Biochemist: What surface does this nanobody cover on the DH domain of mouse Ras-specific guanine nucleotide-releasing factor 1?

The target sequence is: KRNQVVFSMLEAEAEYVQQLHILVNNFLRPLRMAASSKKPPITHDDVSSIFLNSETIMFLHQIFYQGLKARISSWPTLVLADLFDILLPMLNIYQEFVRNHQYSLQILAHCKQNRDFDKLLKQYEAKPDCEERTLETFLTYPMFQIPRYILTLHELLAHTPHEHVERNSLDYAKSKLEELSRIMHDE

The starting binder is: QLQLVESGGGLVQAGGSMRLSCAASGSVTDLFSGWHRQAPGKQRELVAAIALGYTAYDDSVKGRFTISRDNTKNTVYLQMNSLKVEDTAVYYCARLLRSGRREYEYWGQGTQVTVSS

In silico complex, binder last:
Amino acid sequence: KRNQVVFSMLEAEAEYVQQLHILVNNFLRPLRMAASSKKPPITHDDVSSIFLNSETIMFLHQIFYQGLKARISSWPTLVLADLFDILLPMLNIYQEFVRNHQYSLQILAHCKQNRDFDKLLKQYEAKPDCEERTLETFLTYPMFQIPRYILTLHELLAHTPHEHVERNSLDYAKSKLEELSRIMHDE
Amino acid sequence: QLQLVESGGGLVQAGGSMRLSCAASGSVTDLFSGWHRQAPGKQRELVAAIALGYTAYDDSVKGRFTISRDNTKNTVYLQMNSLKVEDTAVYYCARLLRSGRREYEYWGQGTQVTVSS
């Protein structure tokens, strides 16, 4: 039961890492390059405002995924406490993303009024691995992932005895993610 | 007050190797550390990161660069092998460290790496 929750978490993490990889490599990095061109369709400031710290979020989740995968490979002794030490910095990194997400979407909408930018963006969105998803969709995935972690941790705690050595660490991780979710609701 | 001391860098021929170091003073818990680089005329980009012994790399450096941490020296390293002219940049160490229950982000001053053909 507890292990079923962890396997589900691994699958969800792989999916999210792929979504972040597309966000960074199909959009962020090519747009940074375009912003340095002779006739830039977008400024460096606008790129920074749209994408915020999404690159750091991607690297953090790549590391979290590797840690989760390694723990599952070490079955049947599955101890997760030190992995949630990786999750705690997520709250600081995610706070700026969450706080500024709506503004980032407003900046993106404004940039799309530039015909050259809009044309370029549609070219990036047309790549097959985007699977007909927009940049707005990829920018929003982190907002869905935070509630998903809270639900997963709730389920994991339901199968974790109160005297378990990891109980306090899992409770702490859940409370920090709930705090971040409240910020999202108040926006 | 905590300081990051970067070392290494300089001029190297293409195909060569170089190691950068980023030492943190003081007694803190290392949560997330990485190396960013900023090539001329470009924005700063994260290329390698480490936490709890797990690592992640940008595709452009994967297989050539290795990030590692020495817990006894509180130092993060970037070993750069098979260097290319495209790797020329100022490299910045960034570290997220915990003191008590608070997390703090610190940045190094930057280290020039120049790869000549």

Structural biologist: A mostly helical face, with a hydrophobic patch bordered by polar and charged side chains. All structures and binding effects here are computed estimates, untested by experiment. Numbering is sequential along each chain and follows no antibody scheme. Each mutant is made from, and compared with, the incumbent, the best design so far.

Biochemist: Would Ser99Glu+Arg101Gly be a gain or a loss for binding?

Structural biologist: Neither one, as predicted, so the starting design stays. Neither CDR3 position holds a steady contact with the target, before or after. Some framework contacts drop away at no apparent cost.

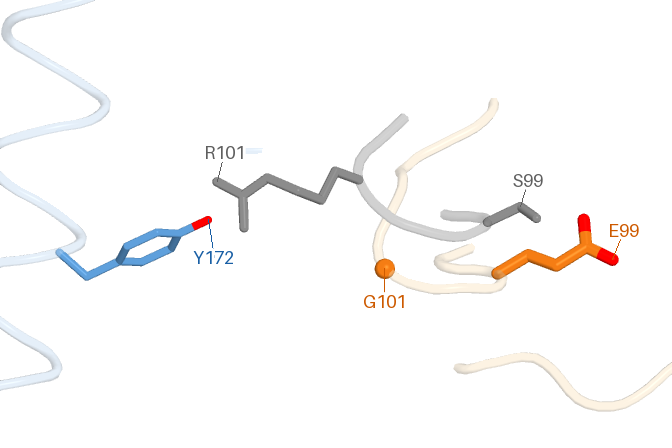
Ser99Glu+Arg101Gly with target Tyr172, showing old side chains in gray, new ones in orange and the target in blue. Each close-up shows one of several predicted models, with close polar atoms joined by dashes; the discussion ignores those that don't recur across predictions.

Biochemist: Rate Thr55Ala+Glu103Thr as positive, negative or null for affinity.

Structural biologist: Positive, by prediction, and it becomes the incumbent. Position 55 in CDR2 hydrogen-bonds to target Gln66 through its backbone, which alanine preserves. In CDR3, Thr103 meets target Pro89, where glutamate had no stable contact. Either substitution could be responsible.

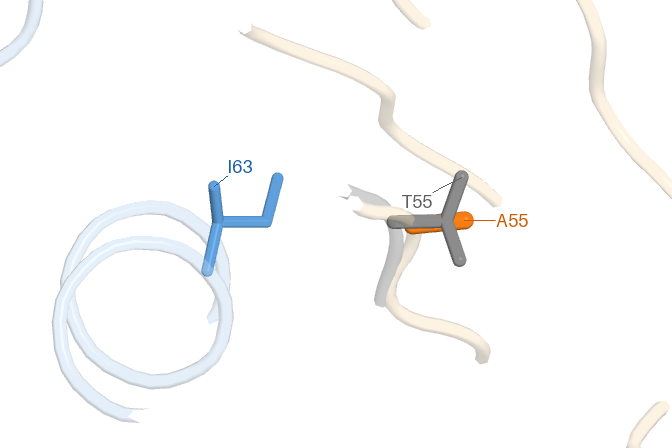
Thr55Ala with target Ile63.

Biochemist: How would you describe the impact of Leu96Phe?

Structural biologist: Strongly positive in the model, so it is carried forward. This CDR3 leucine touches target Pro89 and Met90, whereas phenylalanine rests on Met90 alone. Binder Phe32 also gains packing against target Ile63, and binder Glu45 against target Arg29. The larger ring may seat the binder better on the hydrophobic patch.

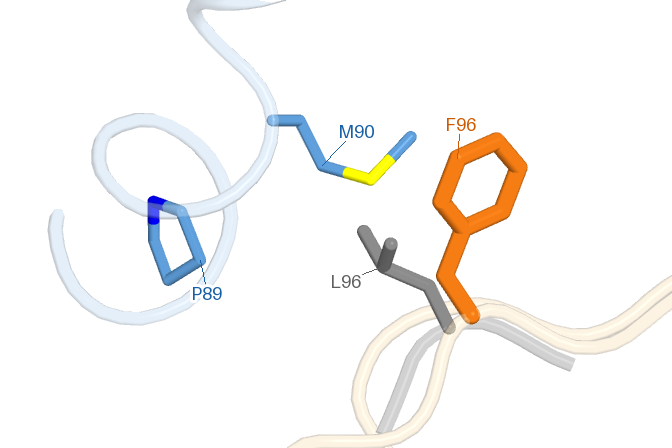
Leu96Phe with target Pro89 and Met90.

Biochemist: Does Ile50Lys reduce affinity?

Structural biologist: Yes, predicted affinity falls sharply. Both residues at this CDR2 position only graze target Ile63, but binder Phe32 loses target Ile63 and Met90. Replacing a hydrophobic side chain with a charged one may disturb the interface indirectly.

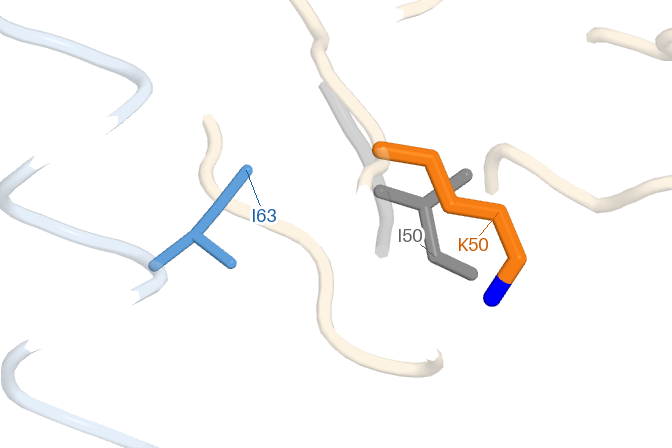
Ile50Lys with target Ile63.

Biochemist: Would Tyr54Asn be a gain or a loss?

Structural biologist: A large predicted loss. The CDR2 tyrosine lies across target Gln66, Gly67 and Ala70 and hydrogen-bonds to Arg71. With asparagine, the binder cannot be placed reliably. Glycine and alanine leave room on a helix that a broad ring presumably covers better than a short amide.

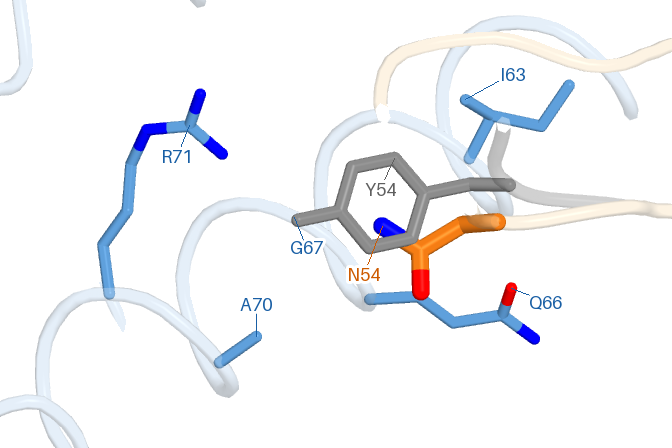
Tyr54Asn with target Gln66, Gly67, Ala70 and Arg71.

Biochemist: How do you rate Ala51Val+Leu52Lys for affinity?

Structural biologist: Null, the model suggests, and neither is kept. In CDR2, Val51 touches target Ile63 and Ile86 just as alanine does. Position 52 moves from target Ile86 to Asp85 without forming a salt bridge. Gains and losses elsewhere may cancel.

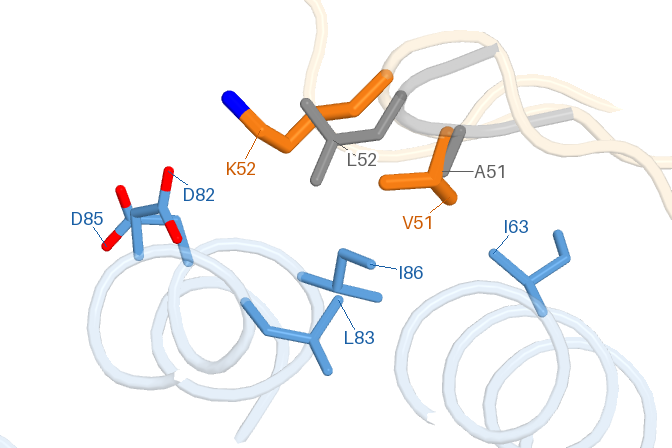
Ala51Val+Leu52Lys with target Ile63, Asp85 and Ile86.

Biochemist: What is the impact of Ala55Thr+Phe96Ile?

Structural biologist: Predicted to be strongly negative. The incumbent's backbone bond to target Gln66 and packing against Met90 give way to no dependable binding arrangement. Since the starting binder accommodates Thr55, I suspect the loss of the ring at 96, though this pair doesn't isolate it.

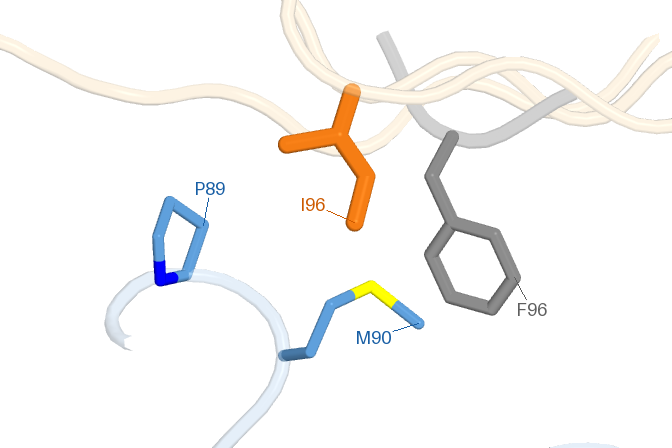
Phe96Ile with target Pro89 and Met90.

Biochemist: Does Phe32Val weaken binding?

Structural biologist: Yes, expected affinity drops steeply. Phe32 in CDR1 sits at the heart of the patch, against target Thr56, Phe59, Leu60, Ile63 and Met90. Valine is probably too short to span them, and no convincing complex emerges.

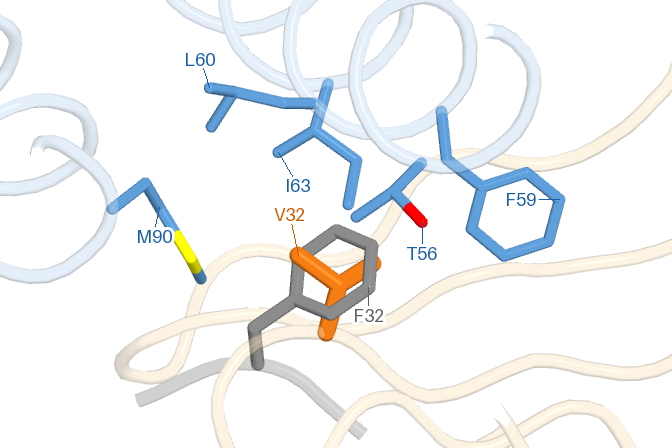
Phe32Val with target Thr56, Phe59, Leu60, Ile63 and Met90.

Biochemist: Would Phe32Trp be a gain or a loss?

Structural biologist: A large computed loss. Tryptophan keeps target Leu60 and reaches Pro89, but gives up phenylalanine's other partners, and some framework packing goes too. With both smaller and larger hydrophobic residues disfavored, this site seems to select for shape.

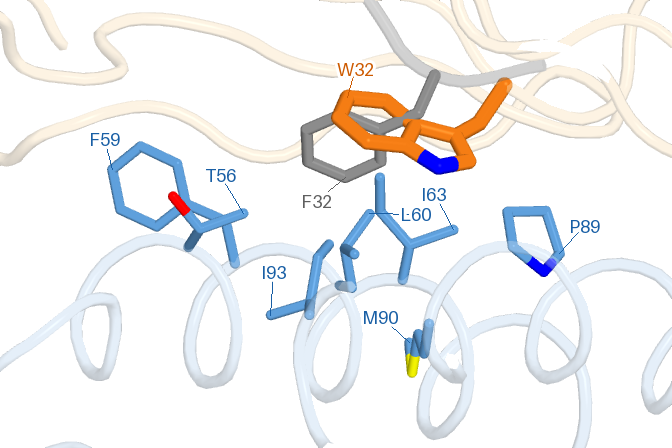
Phe32Trp with target Thr56, Phe59, Leu60, Ile63, Pro89 and Met90.

Biochemist: Rate Leu52Arg+Glu105Leu as positive, negative or null.

Structural biologist: Strongly negative, by prediction. Arg52 keeps leucine's contact with target Ile86 and forms a salt bridge with Asp82, but comes close to the like charge of target Arg71. Position 105 in CDR3 has no lasting contact either way. Binder Phe32 loses target Thr56, Phe59 and Met90. This mutant alone cannot apportion the blame.

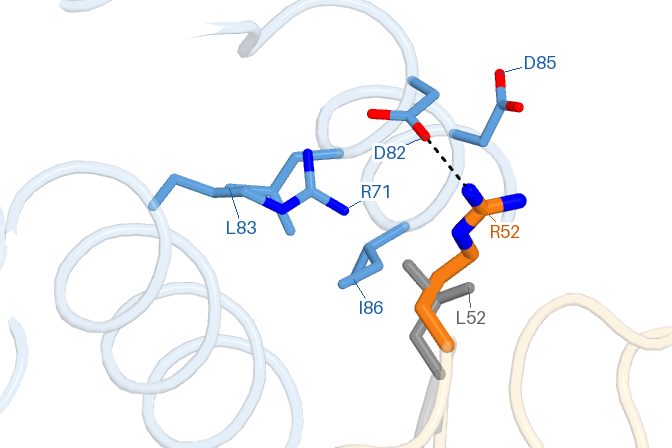
Leu52Arg with target Arg71, Asp82, Asp85 and Ile86.

Biochemist: How would you describe the impact of Tyr57Val?

Structural biologist: Negligible in the model, so the incumbent stands. Either side chain merely brushes target Phe59, which suggests that this CDR2 ring contributes little to the interface.

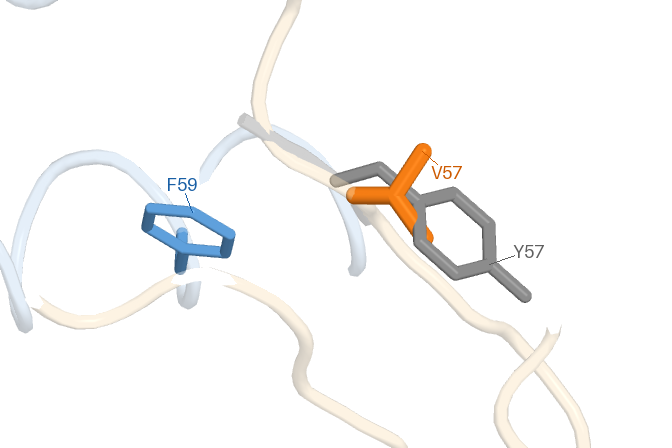
Tyr57Val with target Phe59.

Biochemist: Does Phe32Asn+Asp58Trp reduce affinity?

Structural biologist: Yes, modelled affinity decreases greatly, and the binder's placement becomes uncertain. The pair removes both the ring on the hydrophobic patch and the salt bridge from Asp58 in CDR2 to target Arg29. Both losses could contribute.

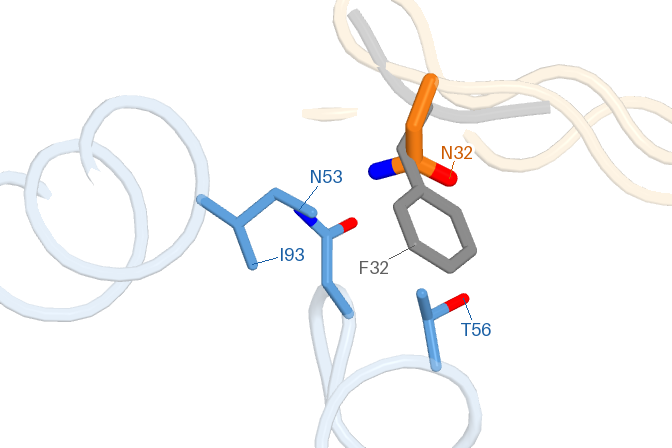
Phe32Asn with target Asn53, Thr56 and Ile93, the old binder laid onto the new pose.

Biochemist: Would Asp58Tyr be a gain or a loss?

Structural biologist: A predicted loss. Tyrosine lies against target Arg29 but cannot replace aspartate's salt bridge, and binder Phe32 slips off target Thr56 and Met90. A complementary charge seems to suit this arginine better than a ring does.

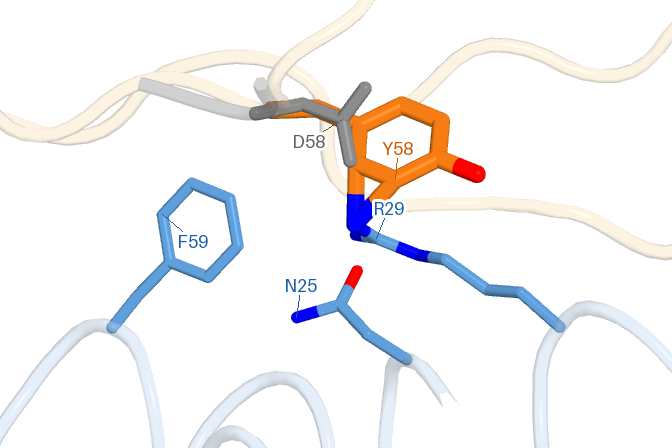
Asp58Tyr with target Asn25, Arg29 and Phe59.

Biochemist: How do you rate Thr103Phe?

Structural biologist: Strongly negative for computed affinity. Threonine only lightly touches target Pro89, while phenylalanine presses against Leu88, Pro89 and Leu91. Meanwhile binder Phe32 loses target Met90, and binder Glu45 loses packing against target Arg29 and Arg32. The bulk may buy local contact at the expense of overall fit.

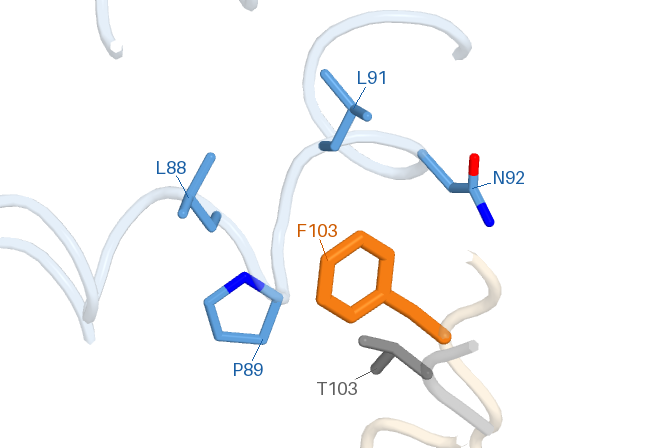
Thr103Phe with target Leu88, Pro89, Leu91 and Asn92.

Biochemist: What is the impact of Leu52Arg alone?

Structural biologist: Slightly positive in the prediction, making it the incumbent. Arginine retains leucine's packing against target Ile86 and adds a salt bridge to Asp85, although binder Ala51 loses its contact with Ile86. The long stem and charged tip plausibly suit these adjacent hydrophobic and acidic residues. The earlier setback therefore points to Glu105Leu or the combination, though no direct contact at 105 explains it.

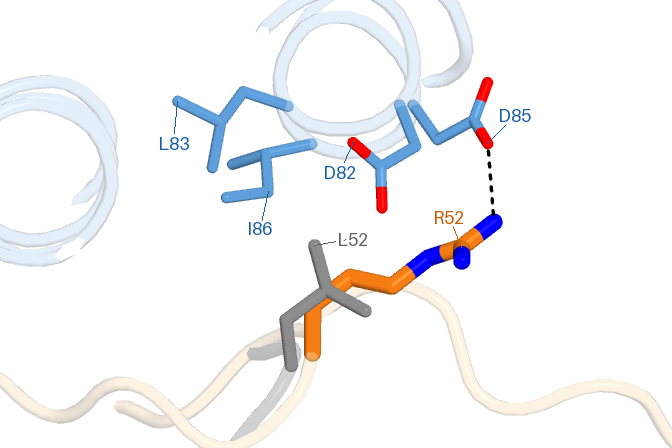
Leu52Arg with target Asp82, Leu83, Asp85 and Ile86.

Biochemist: Does Ala56Lys reduce affinity?

Structural biologist: Yes, a large decrease is predicted. This CDR2 alanine fits against target Gln62 and Ile63. Lysine keeps both and adds Phe59, but binder Phe32 loses target Thr56 and Met90. A long, charged side chain probably crowds this close approach to the helix.

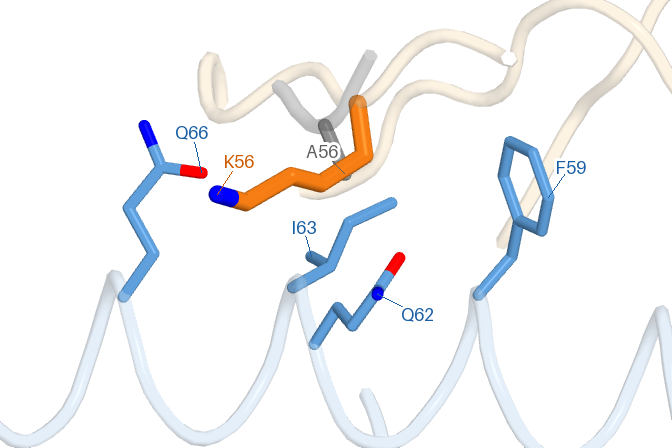
Ala56Lys with target Phe59, Gln62, Ile63 and Gln66.

Biochemist: Which design comes out best overall?

Structural biologist: The one carrying Leu52Arg+Thr55Ala+Leu96Phe+Glu103Thr. It is predicted to bind far better than the start, with a confidently modelled interface.

Its sequence is: QLQLVESGGGLVQAGGSMRLSCAASGSVTDLFSGWHRQAPGKQRELVAAIARGYAAYDDSVKGRFTISRDNTKNTVYLQMNSLKVEDTAVYYCARFLRSGRRTYEYWGQGTQVTVSS

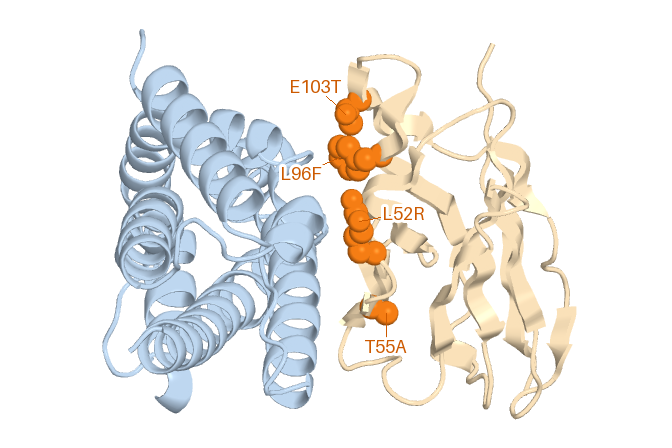
The final complex, with the target pale blue, the binder pale orange and side chains that differ from the start as orange spheres.

Biochemist: So what does this target want from a binder?

Structural biologist: The predictions favor well-fitted rings: binder Phe32 on the patch around target Phe59, Leu60 and Ile63, binder Phe96 on target Met90, and binder Tyr54 over target Gly67 and Ala70. Around them they favor complementary charges, with binder Asp58 facing target Arg29 and, for a slight benefit, binder Arg52 facing target Asp85. Framework Glu45 and Leu46 also contact the target, but no mutant varies them.

They favor small side chains at binder positions 56 and 103, and disfavor lysine at 50, resizing Phe32, shrinking Tyr54 or giving up the acid at 58. Added contacts deserve caution whenever they come with Phe32 losing its hold on the hydrophobic patch.